Sequence variants of a nanobody against DinB

The target is the bacterial damage-inducible protein DinB.

Target sequence: MALGTALAGELNHEAAGTRKLLSRIPEDKLDWKPHDKSMPLGRLACHVAELPQWVKLILEQDAFNMVPGAFNRLKAATTEELLQQFDERIQEAADMLSETADERFQTKWSFVKNGVAAYELPRKIAVRQMVMNHIVHHRAQLTVYLRLLNVPVPGLYGPSADEQ

Starting nanobody sequence, numbered sequentially along the chain: EVQLVESGGGVVQPGGSLRLSCAASGFTSRPGAMYWYRQAAGIERELIARIYISGSPDYVDSVKGRFTISRDNSENTMYLQMNSLRAEDTGLYYCAAKDRFTIGTPPKIYWGQGTLVTVSS

Structure prediction before any mutation:
Amino acid sequence: MALGTALAGELNHEAAGTRKLLSRIPEDKLDWKPHDKSMPLGRLACHVAELPQWVKLILEQDAFNMVPGAFNRLKAATTEELLQQFDERIQEAADMLSETADERFQTKWSFVKNGVAAYELPRKIAVRQMVMNHIVHHRAQLTVYLRLLNVPVPGLYGPSADEQ
Amino acid sequence: EVQLVESGGGVVQPGGSLRLSCAASGFTSRPGAMYWYRQAAGIERELIARIYISGSPDYVDSVKGRFTISRDNSENTMYLQMNSLRAEDTGLYYCAAKDRFTIGTPPKIYWGQGTLVTVSS
């Protein structure tokens, strides 16, 4: 199986669980946070939903220069807006992954911050770290937020306490 | 059932323009990437343009600057504006679209029946 086909399938499979979590976000609690140093709920949810956007930035160019305004941050005031934007980003990312040859994934991609090179990775590693693993990481934080807000948490890799 | 229906083909003189449409229906969710393929007589179908759900387009070199692909996600419809048409653009134009993946499952591609474009004097 081509690497891009496998990654697209994984991304799309994981999207179902991620979407379930995002659908549970209480719209009246977007400013809530569990600690002064934590992201507010609304920002964390949008952050999870926007991460697939990195697939395009990693695959289409040799470098991404993070300067103010360079990254198109997802903004959503309602769950419907959040899910629509998430769905679109997942579909685009999965399509781009599936149409990328194995050779492209072996080449290097650079993250540049304000014109200064920060790090360089093989594209396959960049996709793994910045998209695949990153979604799971922040999604796990989101389940804790929902629990603290007394919102039922869906099962992801098995049933949750709310599904027994 | 999934259906892709092309329209807008016809006969046009060299240098002329046509606008093709592809209406998608029956997808469980919105279609993902959408494509225009072209088939000239005696030749395999060739991809000529694709458009991702965001509206980001990609073209083969032979149509760049002459053809513009676009989509209206509210109507699940894709378009191909063809300008400065040439005799070599003659062929059957197919719409195609991908559905979502599942892990380990090859991507499924759906095809329209095609619309004929003839560029002749």
């Amino acid at each position: 199986m081509a690497l891009g086909t496998a990654l697209a399938g994984e991304l799309n499979h994981e999207a179902a669980g991620t979407r379930k979590l995002l659908s549970r976000i209480p719209e009246d609690k977007l400013d809530w946070k569990p600690h002064d140093k934590s992201m507010p709920l609304g920002r964390l949810a949008c952050h999870v939903a926007e991460l697939p956007q990195w697939v395009k930035l990693i695959l289409e160019q040799d470098a991404f220069n993070m300067v103010p305004g360079a990254f198109n941050r997802l903004k959503a005031a309602t769950t419907e807006e959040l899910l629509q934007q998430f769905d679109e980003r997942i579909q685009e990312a999965a399509d781009m992954l599936s149409e990328t040859a194995d050779e492209r994934f072996q080449t290097k991609w650079s993250f540049v911050k304000n014109g200064v090179a920060a790090y360089e990775l093989p594209r396959k590693i960049a996709v793994r770290q910045m998209v695949m693993n990153h979604i799971v990481h922040h999604r796990a934080q989101l389940t804790v937020y929902l629990r603290l807000l007394n919102v039922p948490v869906p099962g992801l890799y098995g049933p949750s306490a709310d599904e027994q | 059932e999934v259906q892709l229906v092309e329209s807008g083909g016809g006969v046009v003189q060299p240098g002329g323009s046509l606008r093709l449409s592809c209406a998608a229906s029956g997808f469980t969710s919105r279609p993902g990437a959408m494509y225009w393929y072209r088939q000239a007589a005696g030749i395999e179908r060739e991809l000529i343009a694709r458009i991702y759900i965001s509206g980001s387009p990609d073209y083969v070199d032979s149509v760049k600057g002459r053809f513009t692909i676009s989509r209206d996600n509210s109507e699940n419809t894709m378009y191909l504006q063809m300008n400065s048409l040439r005799a070599e653009d003659t062929g059957l134009y197919y719409c195609a679209a991908k559905d979502r993946f599942t892990i380990g499952t090859p991507p499924k591609i759906y095809w329209g029946q095609g619309t004929l474009v003839t560029v002749s004097s």

Every structure and binding outcome described here is predicted by computation, and none is measured.

1. The first step changes P to A at position 57, in the binder's CDR2, where the proline makes no lasting contact with the target. Should this mutation be made, recognition of the target is predicted to improve over the starting design. The alanine makes no lasting contact either, so contacts do not explain the gain. Proline restricts the backbone, and removing it may let the neighbouring CDR2 residues settle more comfortably. A57 is carried forward in the best design so far.

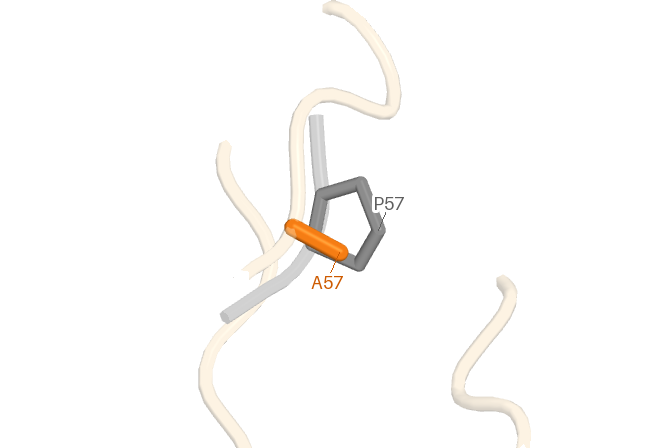
P to A at binder position 57, with no target residue near enough to draw; close-ups show the old side chain in gray, the new one in orange and target residues in blue. The close-ups each come from a single predicted structure, whose polar contacts are dashed; a bond that most other predictions lack is treated as absent in the text.

2. This step changes K to R at position 98, in CDR3. The lysine hydrogen-bonds to target S98 and forms a salt bridge with target E99. It is the R98 variant whose binding is assessed here, and that binding is predicted to be far weaker than that of the best design so far. No reliable bound arrangement emerges, so there are no new contacts to inspect. Arginine keeps the positive charge but ends in a broader group, which may be hard to accommodate in this particular sequence background. The design keeps K98.

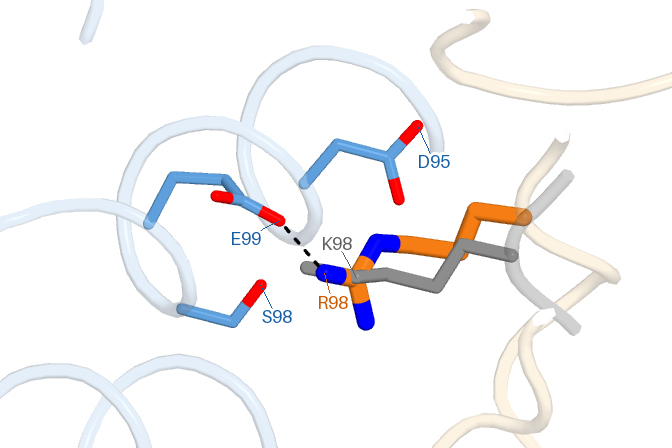
K to R at binder position 98, with target D95, S98 and E99.

3. Three mutations come together: T to P at position 28, I to S at position 53, and F to Y at position 101. Binder T28, in CDR1, has no persistent partner, and I53, in CDR2, rests against target E88. Binder F101, in CDR3, lies against target A8, N12 and S98 and has a backbone hydrogen bond with N12. These mutations, when placed in the best design so far, shift predicted binding unfavorably. The variant cannot be placed on the target with confidence. A stiffer loop, a lost nonpolar contact or an added ring hydroxyl could each be responsible, and this step cannot separate them. None is kept.

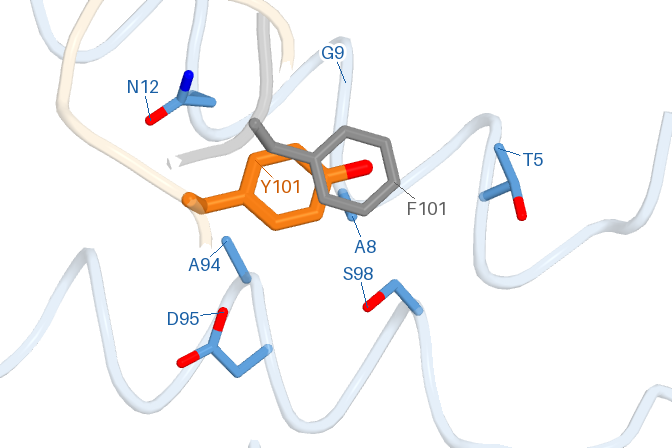
F to Y at binder position 101, with target T5, A8, G9, N12, A94, D95 and S98.

4. The mutation here is A to V at position 33, in CDR1, where alanine touches target D95 and shares a backbone hydrogen bond with it. The change leaves predicted binding about the same. Valine touches both D95 and E99 of the target, without that hydrogen bond. Elsewhere, binder F101 gains a backbone hydrogen bond with target D95, and binder I103 takes over from F101 in leaning on target N12. The salt bridge from binder R30 to target E88 is lost, as is the hydrogen bond from binder K98 to target S98. Gains and losses plausibly cancel, and A33 stays.

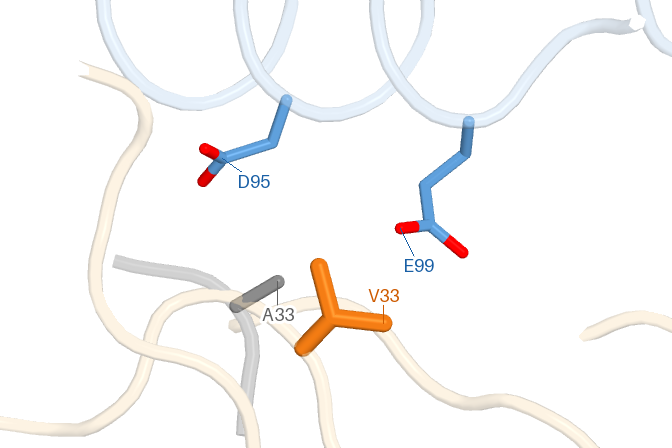
A to V at binder position 33, with target D95 and E99.

5. Now I to S at position 53 is tried alone, replacing the isoleucine that rests against target E88. The predicted binding outlook is strongly negative. The serine variant has no dependable position on the target. Even a charged residue such as glutamate has a nonpolar stem, and isoleucine probably covers it in a way that small, polar serine cannot. This mutation could account for the setback in step 3, although that combination fares less badly, for reasons the contacts do not reveal. I53 is retained.

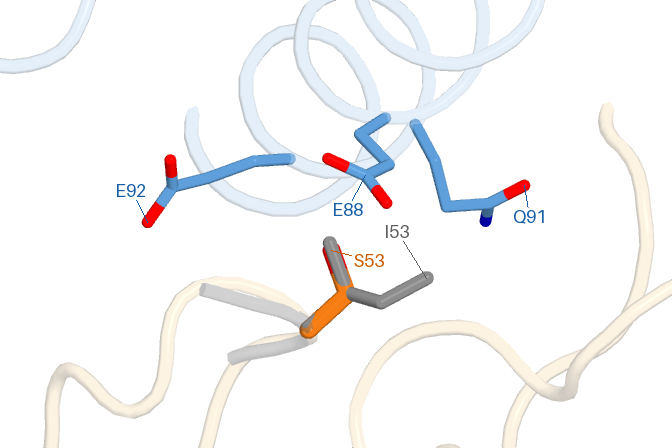
I to S at binder position 53, with target E88, Q91 and E92.

6. This step changes I to Y at position 103, in CDR3, where isoleucine sits against target H13. Should this mutation be made, recognition of the target is expected to continue essentially unaltered. The tyrosine reaches target A15, A16, R19, D87 and I90, and hydrogen-bonds to D87. A wider footprint is therefore no guarantee of a better design. Perhaps the cost of seating the large ring offsets its new contacts. The design keeps I103.

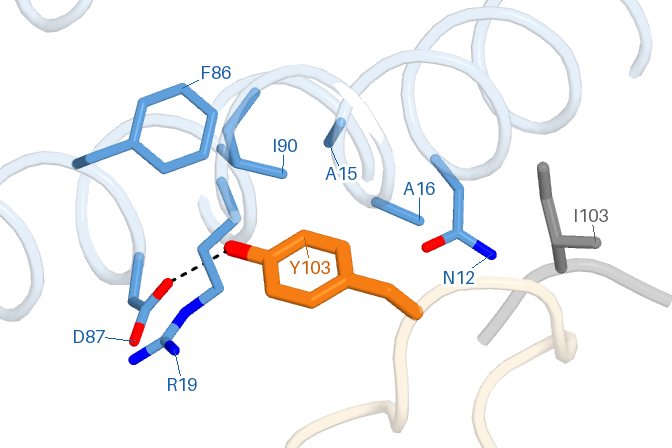
I to Y at binder position 103, with the old binder laid onto the new pose beside target N12, A15, A16, R19, F86, D87 and I90.

7. Next comes A to K at position 33, replacing the alanine that touches target D95 and shares a backbone hydrogen bond with it. It is the K33 variant that is assessed here, and its computed binding is far weaker than that of the best design so far. No convincing complex is obtained. A positive charge might seem well suited to target D95 and E99, but a side chain also has to fit. Since alanine and valine are both tolerated, the likely problem is too little room for a long, charged residue. The lysine is dropped.

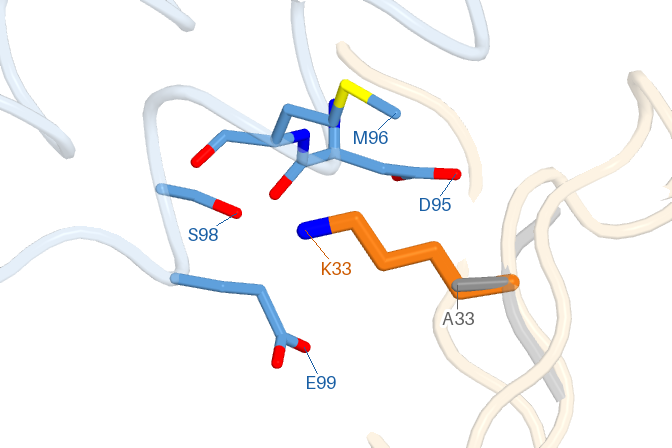
A to K at binder position 33, with the variant laid onto the earlier design's pose beside target D95, M96, S98 and E99.

8. This step combines A to V at position 33, K to R at position 98, and I to E at position 103. Beforehand, binder A33 contacts target D95, binder K98 bonds to target S98 and E99, and binder I103 sits against target H13. The combination, when placed in the best design so far, shifts predicted binding favorably. Binder R98 now forms salt bridges with both target D95 and E99 and hydrogen-bonds to target S98. Binder V33 lies against the same acidic pair, while E103 only grazes target H13. Binder F101 gains a backbone hydrogen bond with target D95 but stops leaning on N12, and binder R30 loses its salt bridge with target E88. Target D95 and E99 lie about one helical turn apart, a spacing that arginine's broad tip can span. Yet arginine alone fares badly in step 2, and valine alone is neutral in step 4, so the benefit appears to depend on context. Valine may help seat the arginine, but a role for E103 cannot be excluded. All three mutations are carried forward.

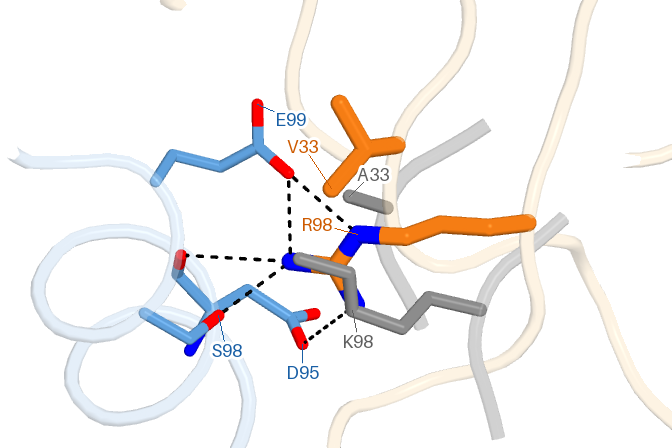
K to R at binder position 98 and A to V at position 33, with target D95, S98 and E99.

9. The mutation is R to H at position 50, in CDR2, where arginine lies against target E99 and forms a salt bridge with it. The change greatly weakens predicted binding. The nanobody sits differently on the target, and its H50 merely brushes target A101. Histidine is shorter and mostly uncharged at neutral pH, so it probably cannot hold E99, an interaction that may help orient the whole binder. R50 stays.

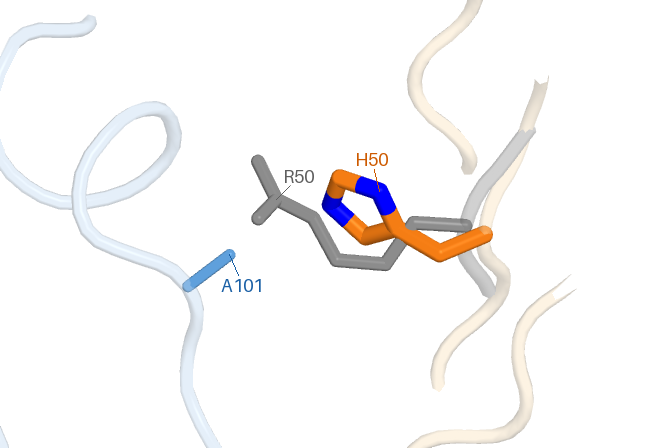
R to H at binder position 50, with the old binder laid onto the new pose beside target A101.

10. This step changes R to K at position 98, with binder V33 and E103 still in place. The arginine bridges target D95 and E99 and hydrogen-bonds to target S98. The computed binding outlook is negative. Lysine retains only the salt bridge with E99, probably because its single amino group cannot reach as many partners. This comparison isolates position 98: arginine is preferred in the present background, the reverse of step 2. R98 is kept.

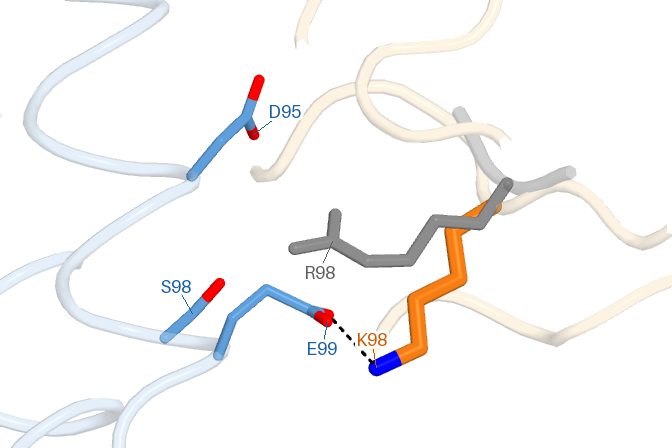
R to K at binder position 98, with target D95, S98 and E99.

11. Three arginines change at once: R to I at position 30, R to Y at position 98, and R to E at position 100. Binder R30 now has no stable contact, R98 engages target D95, S98 and E99, and binder R100 rests on target Q91. Should these mutations be made, recognition of the target is predicted to deteriorate sharply. The variant finds no well-defined place to bind. Removing positive charges and adding a negative one probably suits this acidic surface poorly, and tyrosine cannot form the salt bridges of R98. Still, no single mutation can be blamed, and all three are set aside.

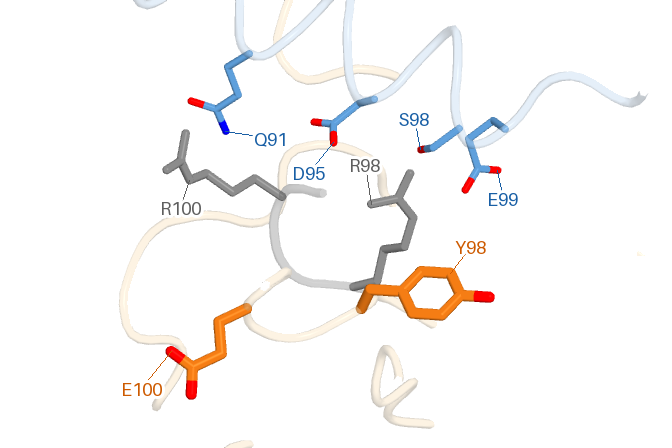
R to Y at binder position 98 and R to E at position 100, with the variant laid onto the earlier design's pose beside target Q91, D95, S98 and E99.

12. Here the mutation is F to G at position 101. The phenylalanine nestles among target T5, A8, G9 and S98, with backbone hydrogen bonds to target N12 and D95. It is the G101 variant whose binding is modelled, and that binding is far weaker than that of the best design so far. Its placement on the target is unresolved. F101 joins two helical stretches that are distant in the target's sequence. Glycine removes the ring and loosens the backbone, likely sacrificing both the packing and the hydrogen-bond geometry. F101 remains.

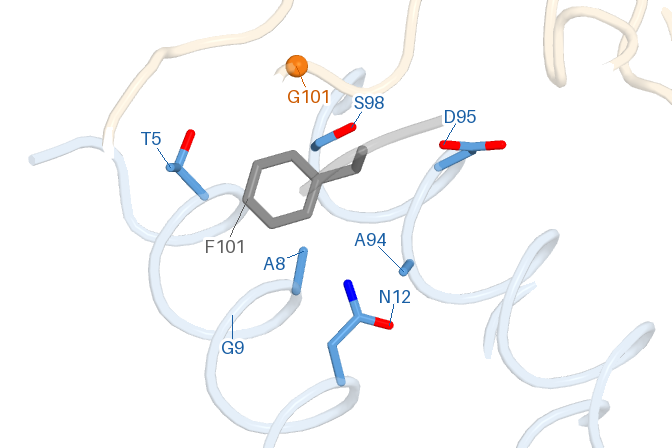
F to G at binder position 101, with the variant laid onto the earlier design's pose beside target T5, A8, G9, N12, A94, D95 and S98.

13. This step changes R to K at position 50, where arginine both lies against target E99 and pairs with its charge. Lysine, when placed in the best design so far, shifts predicted binding very unfavorably. The salt bridge survives, but neither K50 nor V33 of the binder is packed against target E99, while binder E103 gains a contact with target G9. Together with step 9, this suggests that the site needs arginine's reach and flat tip as well as its charge. R50 is retained.

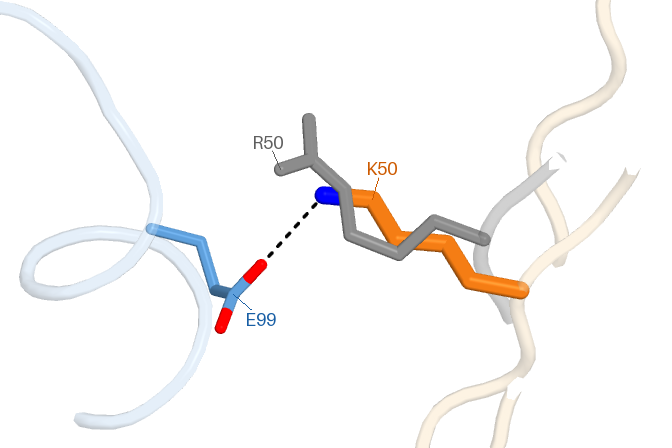
R to K at binder position 50, with target E99.

14. The next mutation is Y to M at position 52, in CDR2, where tyrosine covers target D95, M96 and E99. The change greatly weakens computed binding. No trustworthy complex is available to show what methionine touches. A flexible chain is probably a poor substitute for a broad, rigid ring lying across the helix surface. Y52 stays.

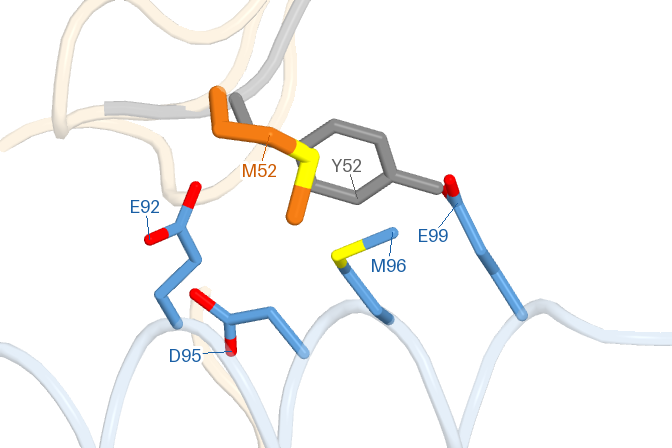
Y to M at binder position 52, with target E92, D95, M96 and E99.

15. This step changes S to T at position 54, in CDR2, where serine makes side-chain and backbone hydrogen bonds with target E92. The predicted binding outlook is positive. Threonine keeps a hydrogen bond to E92, though not the backbone one, and adds packing against target E88 and E92. Binder V33 and Y52 both lose their contact with target E99. The extra methyl group likely fills space while the hydroxyl preserves the polar interaction, outweighing those losses. T54 joins the best design so far.

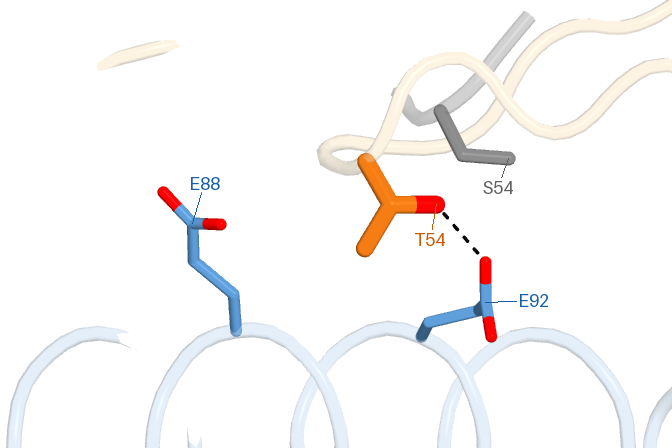
S to T at binder position 54, with target E88 and E92.

16. With T54 present, R to K at position 98 is tried again. The arginine still bridges target D95 and E99 and hydrogen-bonds to target S98. Should this mutation be made, recognition of the target is expected to deteriorate. As in step 10, lysine holds only E99, supporting the inference that arginine's wider network matters in these backgrounds. R98 is kept.

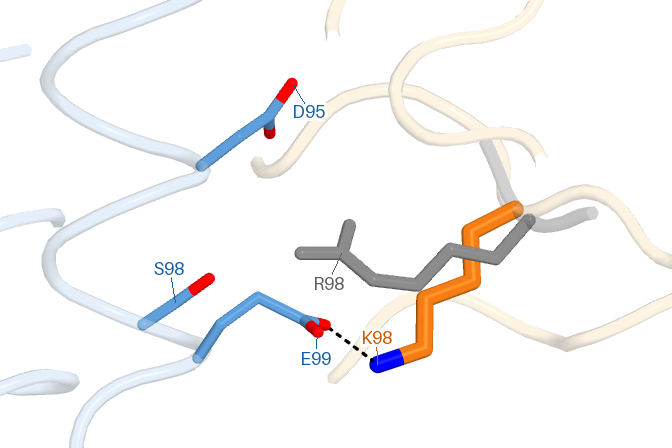
R to K at binder position 98, shown beside target D95, S98 and E99.

The best design overall is the one from step 15. It carries A to V at position 33, S to T at position 54, P to A at position 57, K to R at position 98, and I to E at position 103. It is predicted to bind far better than the starting design, and its interface is modelled with confidence.

Final nanobody sequence: EVQLVESGGGVVQPGGSLRLSCAASGFTSRPGVMYWYRQAAGIERELIARIYITGSADYVDSVKGRFTISRDNSENTMYLQMNSLRAEDTGLYYCAARDRFTEGTPPKIYWGQGTLVTVSS

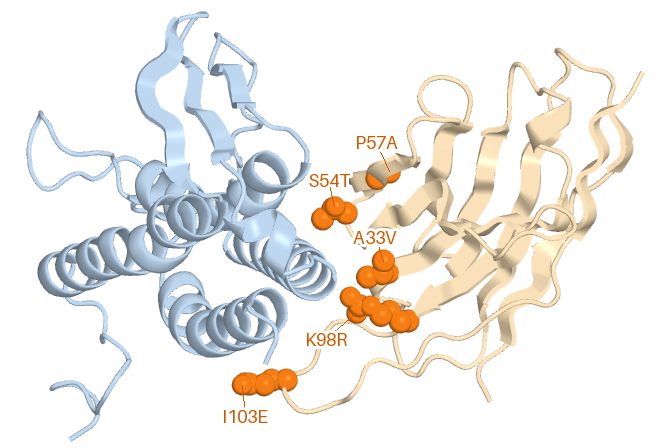
The whole final complex, with the target in pale blue, the binder in pale orange and the side chains that differ from the start as orange spheres.

The predictions favor a binder that meets the acidic helical face formed by target E88, E92, D95 and E99 with well-fitted positive groups and close packing. Binder R50 pairs with target E99, which also takes a hydrogen bond from binder Y35, a position not varied here. Binder R98 spans target D95 and E99, but is favored only in the designs that also carry V33 and E103. Aromatic rings suit binder position 52, over target E92, D95 and M96, and binder position 101, between the two helical stretches. Elsewhere in the binder, the predictions prefer a small nonpolar residue at 33, isoleucine at 53, threonine at 54 and alanine over proline at 57, while 103 appears tolerant. They disfavor lysine at 33, histidine or lysine at 50, serine at 53, losing the ring at 52 or 101, and replacing the arginines at 30, 98 and 100 together.